Engineer: The target is a bacterial thioesterase superfamily protein.

Target sequence: METQELNTHLKFNKKFGQLIEIGEDTAKVRLETTEDMAVDEEGLVHGGFTFGAADFCAMATVNHPYVVLVRSQCEFMAPVKVGDVVEFESETIMKEKRKHEIKVVGTINEIKVFEGIFGCVILDKHVLKRK

Starting binder: SIEGLTANELIKNIIINLKRILRAAGLSTDENNGKLLVVMRFMQGLSAEELRRILRSAQRAARDPRAAQRYAGYFRRGSDAALRQLLRDLADAN

Modelled complex:
Amino acid sequence: METQELNTHLKFNKKFGQLIEIGEDTAKVRLETTEDMAVDEEGLVHGGFTFGAADFCAMATVNHPYVVLVRSQCEFMAPVKVGDVVEFESETIMKEKRKHEIKVVGTINEIKVFEGIFGCVILDKHVLKRK
Amino acid sequence: SIEGLTANELIKNIIINLKRILRAAGLSTDENNGKLLVVMRFMQGLSAEELRRILRSAQRAARDPRAAQRYAGYFRRGSDAALRQLLRDLADAN
């Protein structure tokens, strides 16, 4: 069984989504939703937290220090309420040199609430150090 | 076993079996995600004993095509009242 250590997004892990595992071209992230994520007193979770955890899952799938998200197409398929646990699972659907596309599905108790495709590139150095 | 499951584990297993019921009735689970979420919210207000009864009934219905068609009818109606009645009928199916 190959279990990889996280080599990217280290400061993001456990803030708004926790890495559970990285497999071969797959990853799992758990998002435990909290009041800090609510948009109102009814406890609706802002979609940005769902997206952020899904993106984290996609980037962990690639697991390269210099991975950068460049595009995404996604659907928010059902509302998320504070206290929900959203489980994200990913799979790489395309690799072409430095370009990867990752599909991510988010569920609450097996109910699909998010689906997205994340396009990324692997750079030869940190994006903020490019000249 | 069912008796060792937490409330959240019971709810998850009920959803799994409701998805099986939908598929057995020819309905798309993806098209019913919103209604499944509504049912999940209603189940969060139920006792563990009620959830166990519902799970047992949903497991039986998932294996019985005629029962699956009957319970899938609540999803075709789709109202909150219909979805609440689904849970009552599953809980009382013994």

Analyst: All structures and binding effects here are computed, not measured.

Engineer: What does I15->E + K19->M do in the binder's first helix?

Analyst: The mutant is predicted to bind far worse. I15 rests against target E110 and I111, and K19 hydrogen-bonds to the E110 backbone. The mutant has no reliable placement, but an acid beside E110 plausibly trades packing for repulsion.

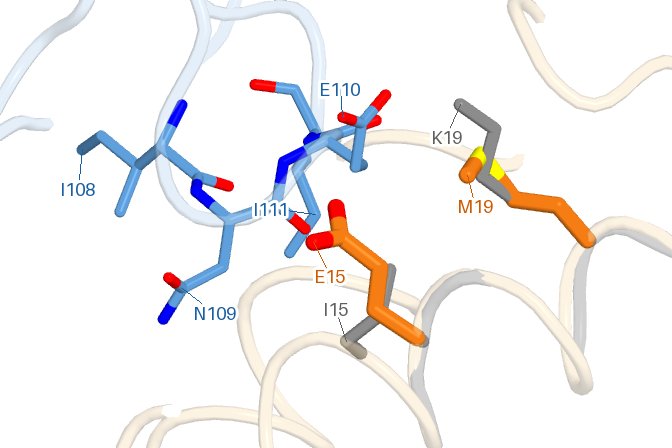
I15->E + K19->M overlaid on the parent's pose near target E110 and I111, with old side chains gray, new ones orange and target residues blue. Dashes in these pictures mark polar contacts in a single prediction; only those that persist from model to model count as bonds in the text.

Engineer: And D30->L in the loop, with L37->F + Q44->M in helix 2?

Analyst: Together they are predicted to be harmless, but bring no gain and are not kept. F37 extends beyond target P79 to A78 and I111, while L30 gives up a salt bridge to target K112 and M44 only grazes the surface. Gains and losses may cancel.

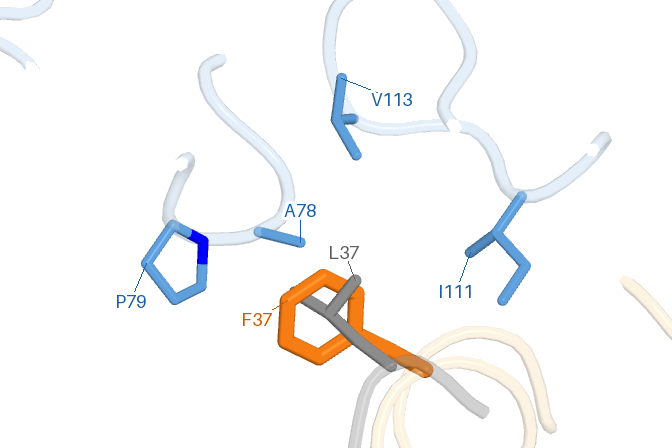
L37->F beside target A78, P79 and I111.

Engineer: What about K19->R + L36->F + M40->R?

Analyst: Predicted binding is far worse, with no dependable pose. In the parent sequence, L36 and M40 cover target I111, and M40 also meets I108 and N109. This greasy patch may not tolerate added bulk or charge.

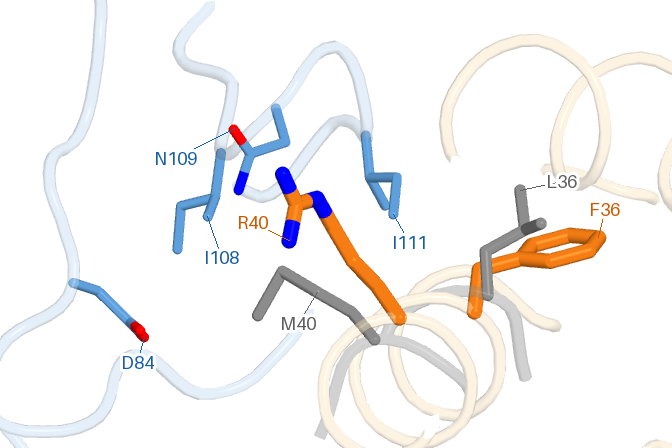
M40->R and L36->F near target I108, N109 and I111.

Engineer: How does K12->H + I16->Y fare in helix 1?

Analyst: It is predicted to bind worse. H12 still meets target E110 but loses N109, and Y16 lacks isoleucine's contact with E110. The rings seem to fit this target loop less closely.

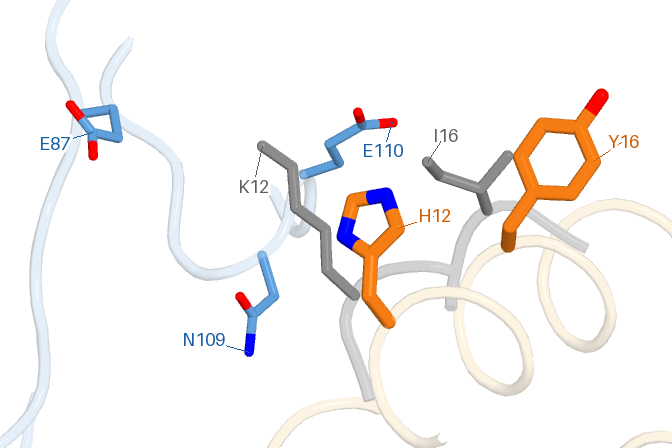
K12->H + I16->Y near target N109 and E110.

Engineer: What happens with D30->E + Q44->D + D89->E?

Analyst: Predicted binding is about the same, so the parent sequence stays. E30 keeps the bridge to target K112 and reaches M77, but approaches the like-charged E115. Binder positions 44 and 89 make no lasting contact before or after.

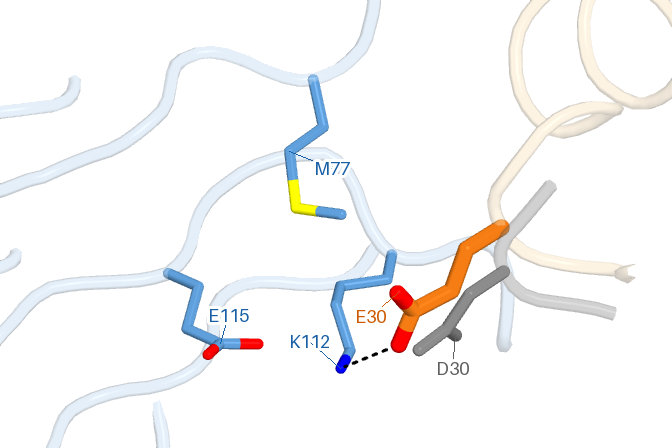
D30->E among target M77, K112 and E115.

Engineer: And K19->F + L37->Y?

Analyst: This mutant is predicted to bind far better and becomes the parent sequence. Where leucine met only target P79, Y37 lies against A78 and P79 and hydrogen-bonds to the P79 backbone, which leucine's side chain cannot do. F19 swaps a backbone bond for packing against target E110. Elsewhere, binder N8 bonds to target N109 and binder K12 bridges to E110, though binder N33 leaves I111.

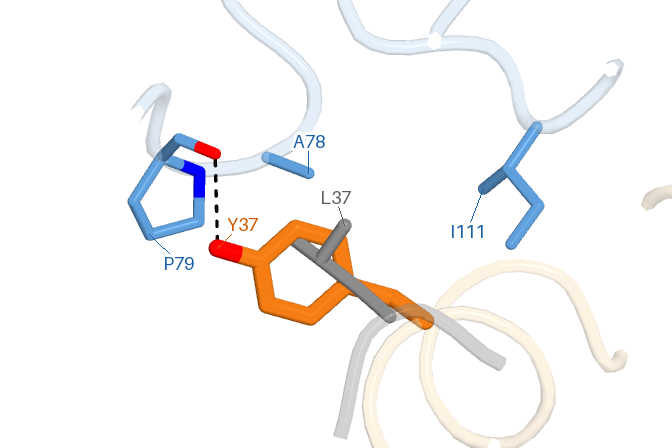
L37->Y beside target A78 and P79.

Engineer: From there, what does N33->W + Y37->V + R41->Q do?

Analyst: It is predicted to be very harmful, leaving no reliable pose. These helix 2 residues bond to the target backbone at K112 and P79 and pair with target D84. Valine lacks the hydroxyl and glutamine the charge, which probably matters.

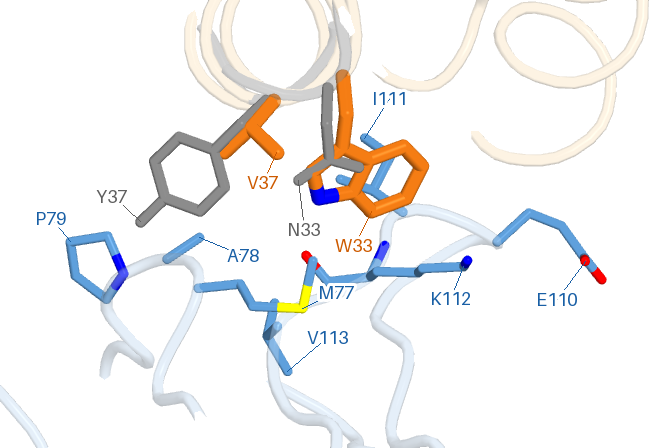
N33->W and Y37->V overlaid on the parent's pose near target P79 and K112.

Engineer: What about N33->W + Q44->K?

Analyst: Binding is predicted to be worse. W33 keeps the backbone bond and spreads over target M77, A78 and I111, while K44 engages target D84 and N109. Binder D30 loses its bridge to K112, which might outweigh those additions.

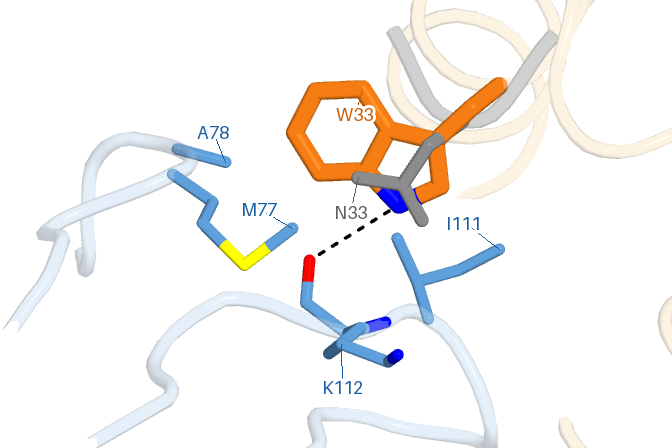
N33->W among target M77, A78, I111 and K112.

Engineer: And N33->M + R41->E?

Analyst: That pair is predicted to bind far worse, with no trustworthy placement. Methionine lacks the amide of N33, which bonds to target K112, and E41 would put an acid opposite target D84, likely turning attraction into repulsion.

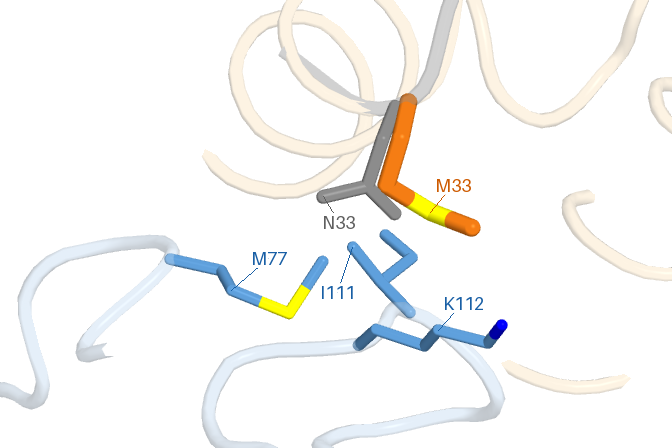
N33->M overlaid on the parent's pose near target M77, I111 and K112.

Engineer: How about K12->R + R20->K in helix 1?

Analyst: These changes are predicted to be helpful, and both carry forward. Like lysine, R12 lies against target N109 and E110 and forms a salt bridge with the latter. Position 20 stays out of steady contact, so the contacts do not explain the gain.

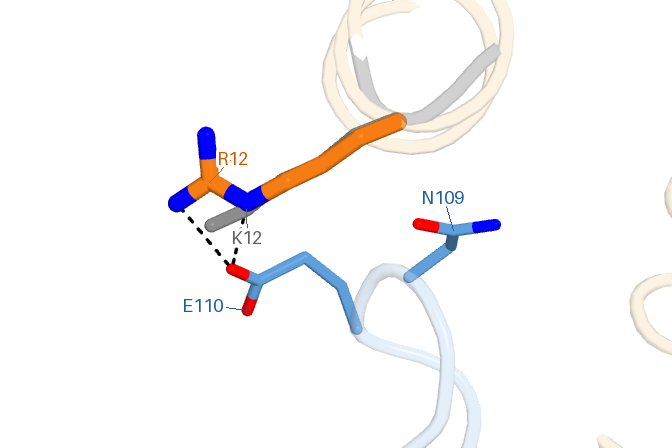
K12->R beside target N109 and E110.

Engineer: What does R12->S + N33->E give?

Analyst: Far worse predicted binding, and no settled pose. Serine is short and uncharged, so it presumably forfeits the bridge to target E110. Glutamate's side chain cannot donate a hydrogen bond to the target K112 backbone as asparagine's can.

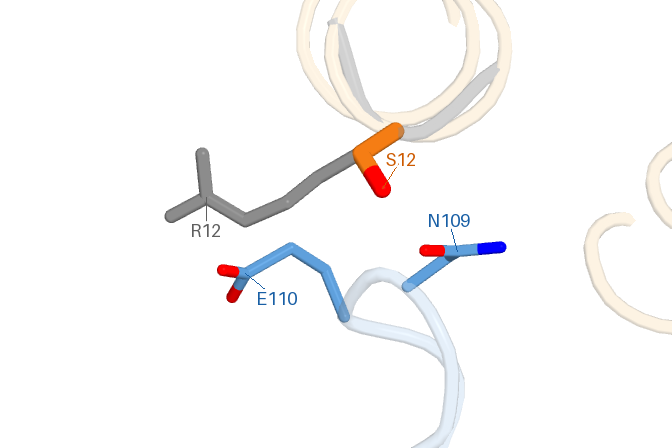
R12->S overlaid on the parent's pose near target N109 and E110.

Engineer: And F19->K + Y37->W?

Analyst: The pair is predicted to be harmless, without displacing the parent sequence. K19 regains its bond to the target E110 backbone, and W37 reproduces tyrosine's packing and its bond to target P79. This hints that a hydrogen-bonding ring at 37 matters more than phenylalanine at 19.

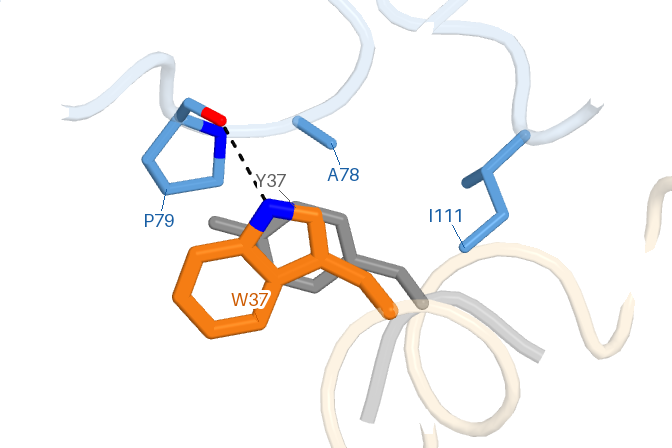
Y37->W beside target A78 and P79.

Engineer: What about I16->H + D30->E + G45->E?

Analyst: The mutant is predicted to bind worse. H16 only brushes target E110, E30 retains the bridge to target K112, and E45 finds no steady partner. Binder N8 loses its hydrogen bond and R12 its packing against E110, suggesting a looser helix 1.

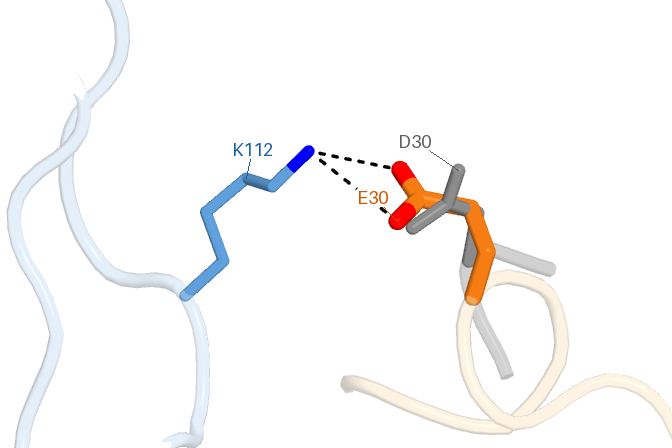
D30->E beside target K112.

Engineer: And I11->M + D30->E?

Analyst: This is predicted to be harmful. M11 skims target N109 as isoleucine does, while E30 loses target K112. That loss may be responsible, although glutamate keeps the bridge in other mutants.

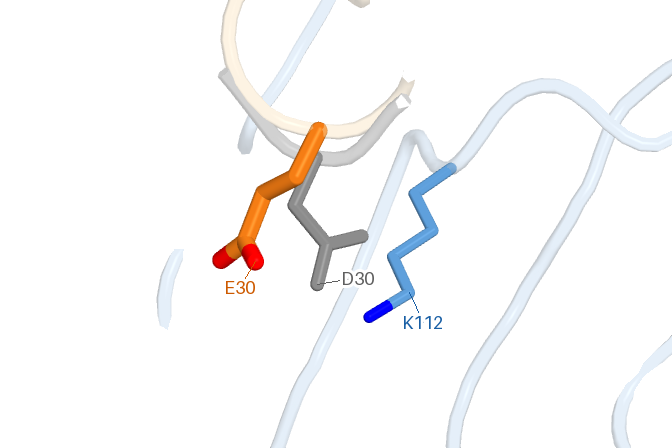
D30->E shown with target K112.

Engineer: How does Y37->H + R41->E fare?

Analyst: Far worse binding is predicted. H37 still covers target A78 and P79 and adds I111, but both changed positions lose hydrogen bonds to the P79 backbone. E41 pairs with target K81 instead of D84, apparently a poor exchange.

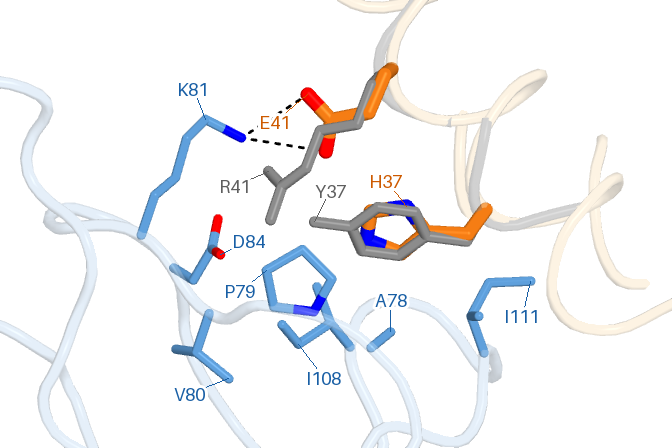
Y37->H + R41->E near target P79, K81 and D84.

Engineer: What about R12->K + R41->K?

Analyst: It is predicted to bind far worse. The bridges to target E110 and D84 survive, but K41 lacks arginine's bond to the target P79 backbone. Charge alone seems insufficient, and arginine's longer reach and broader head may matter.

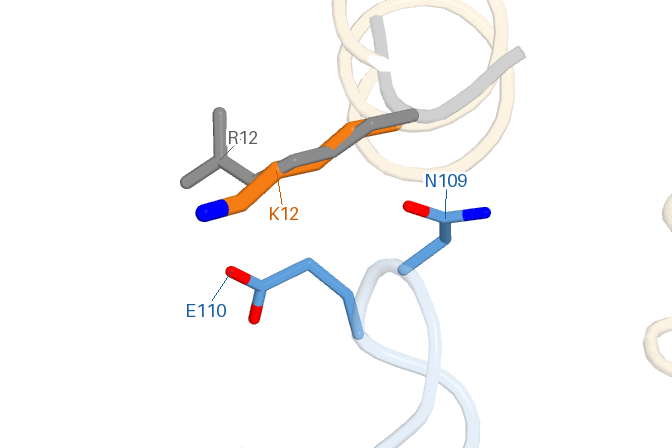
R12->K beside target N109 and E110.

Engineer: And I16->H + Q44->E + P65->A?

Analyst: This mutant is predicted to bind better and becomes the parent sequence. H16 replaces packing with a hydrogen bond to target E110, and E44 bridges to target K81 despite nearby D84. A65, in helix 4, makes no steady contact. Binder F19 gains target I111, while N8 loses its bond and R12 its E110 packing. Those losses and H16 also occur in a worse mutant, so neither alone seems decisive.

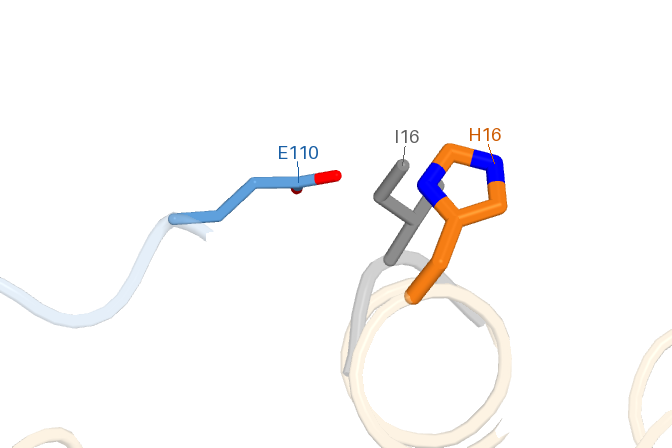
I16->H beside target E110.

Engineer: What does L36->V + M40->Y + R41->K do?

Analyst: It is predicted to be very harmful. V36 still meets target I111 and K41 still pairs with target D84, but Y40 loses methionine's contact with target N109, and binder E44 loses K81. The rigid ring or shorter lysine may unsettle helix 2.

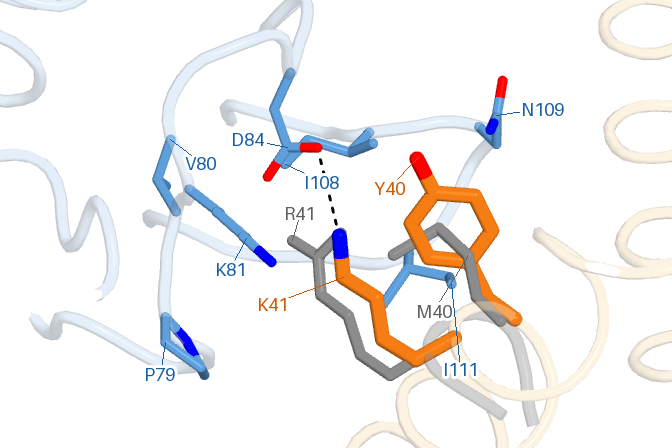
M40->Y and R41->K near target K81, D84, I108 and N109.

Engineer: Which design comes out best overall?

Analyst: The one carrying K12->R + I16->H + K19->F + R20->K + L37->Y + Q44->E + P65->A, which is predicted to bind far better than the start, with a confidently modelled interface.

Final binder: SIEGLTANELIRNIIHNLFKILRAAGLSTDENNGKLYVVMRFMEGLSAEELRRILRSAQRAARDARAAQRYAGYFRRGSDAALRQLLRDLADAN

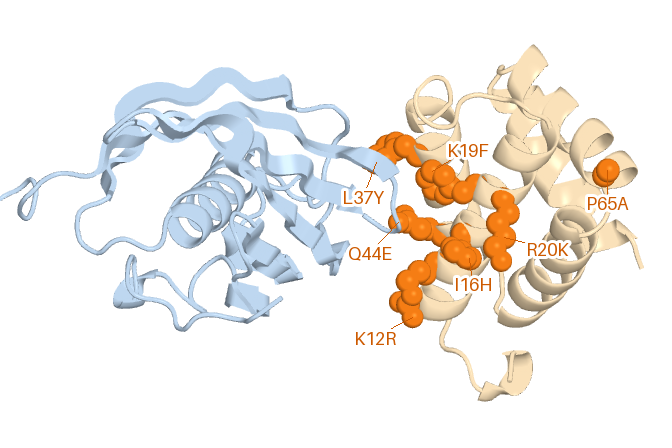
The final complex, with the target pale blue, the binder pale orange and changed side chains as orange spheres.

Engineer: So what does this target want from a binder?

Analyst: The predictions favor hydrophobic cover for target I108 and I111, supplied by binder I15, F19, L36 and M40, with polar contacts around it. At binder position 37 they favor a large ring that hydrogen-bonds to the target P79 backbone, tyrosine or perhaps tryptophan. At 41 they favor arginine facing target D84. Binder R12 and H16 suit the target's N109 and E110 loop, D30 and N33 suit target K112, and E44 suits target K81.

They disfavor charge at 15 or 40, added bulk at 36 or 40, and replacing N33 or R41, even with lysine at 41. Because the changes all come in combinations, these preferences for single positions remain inferences.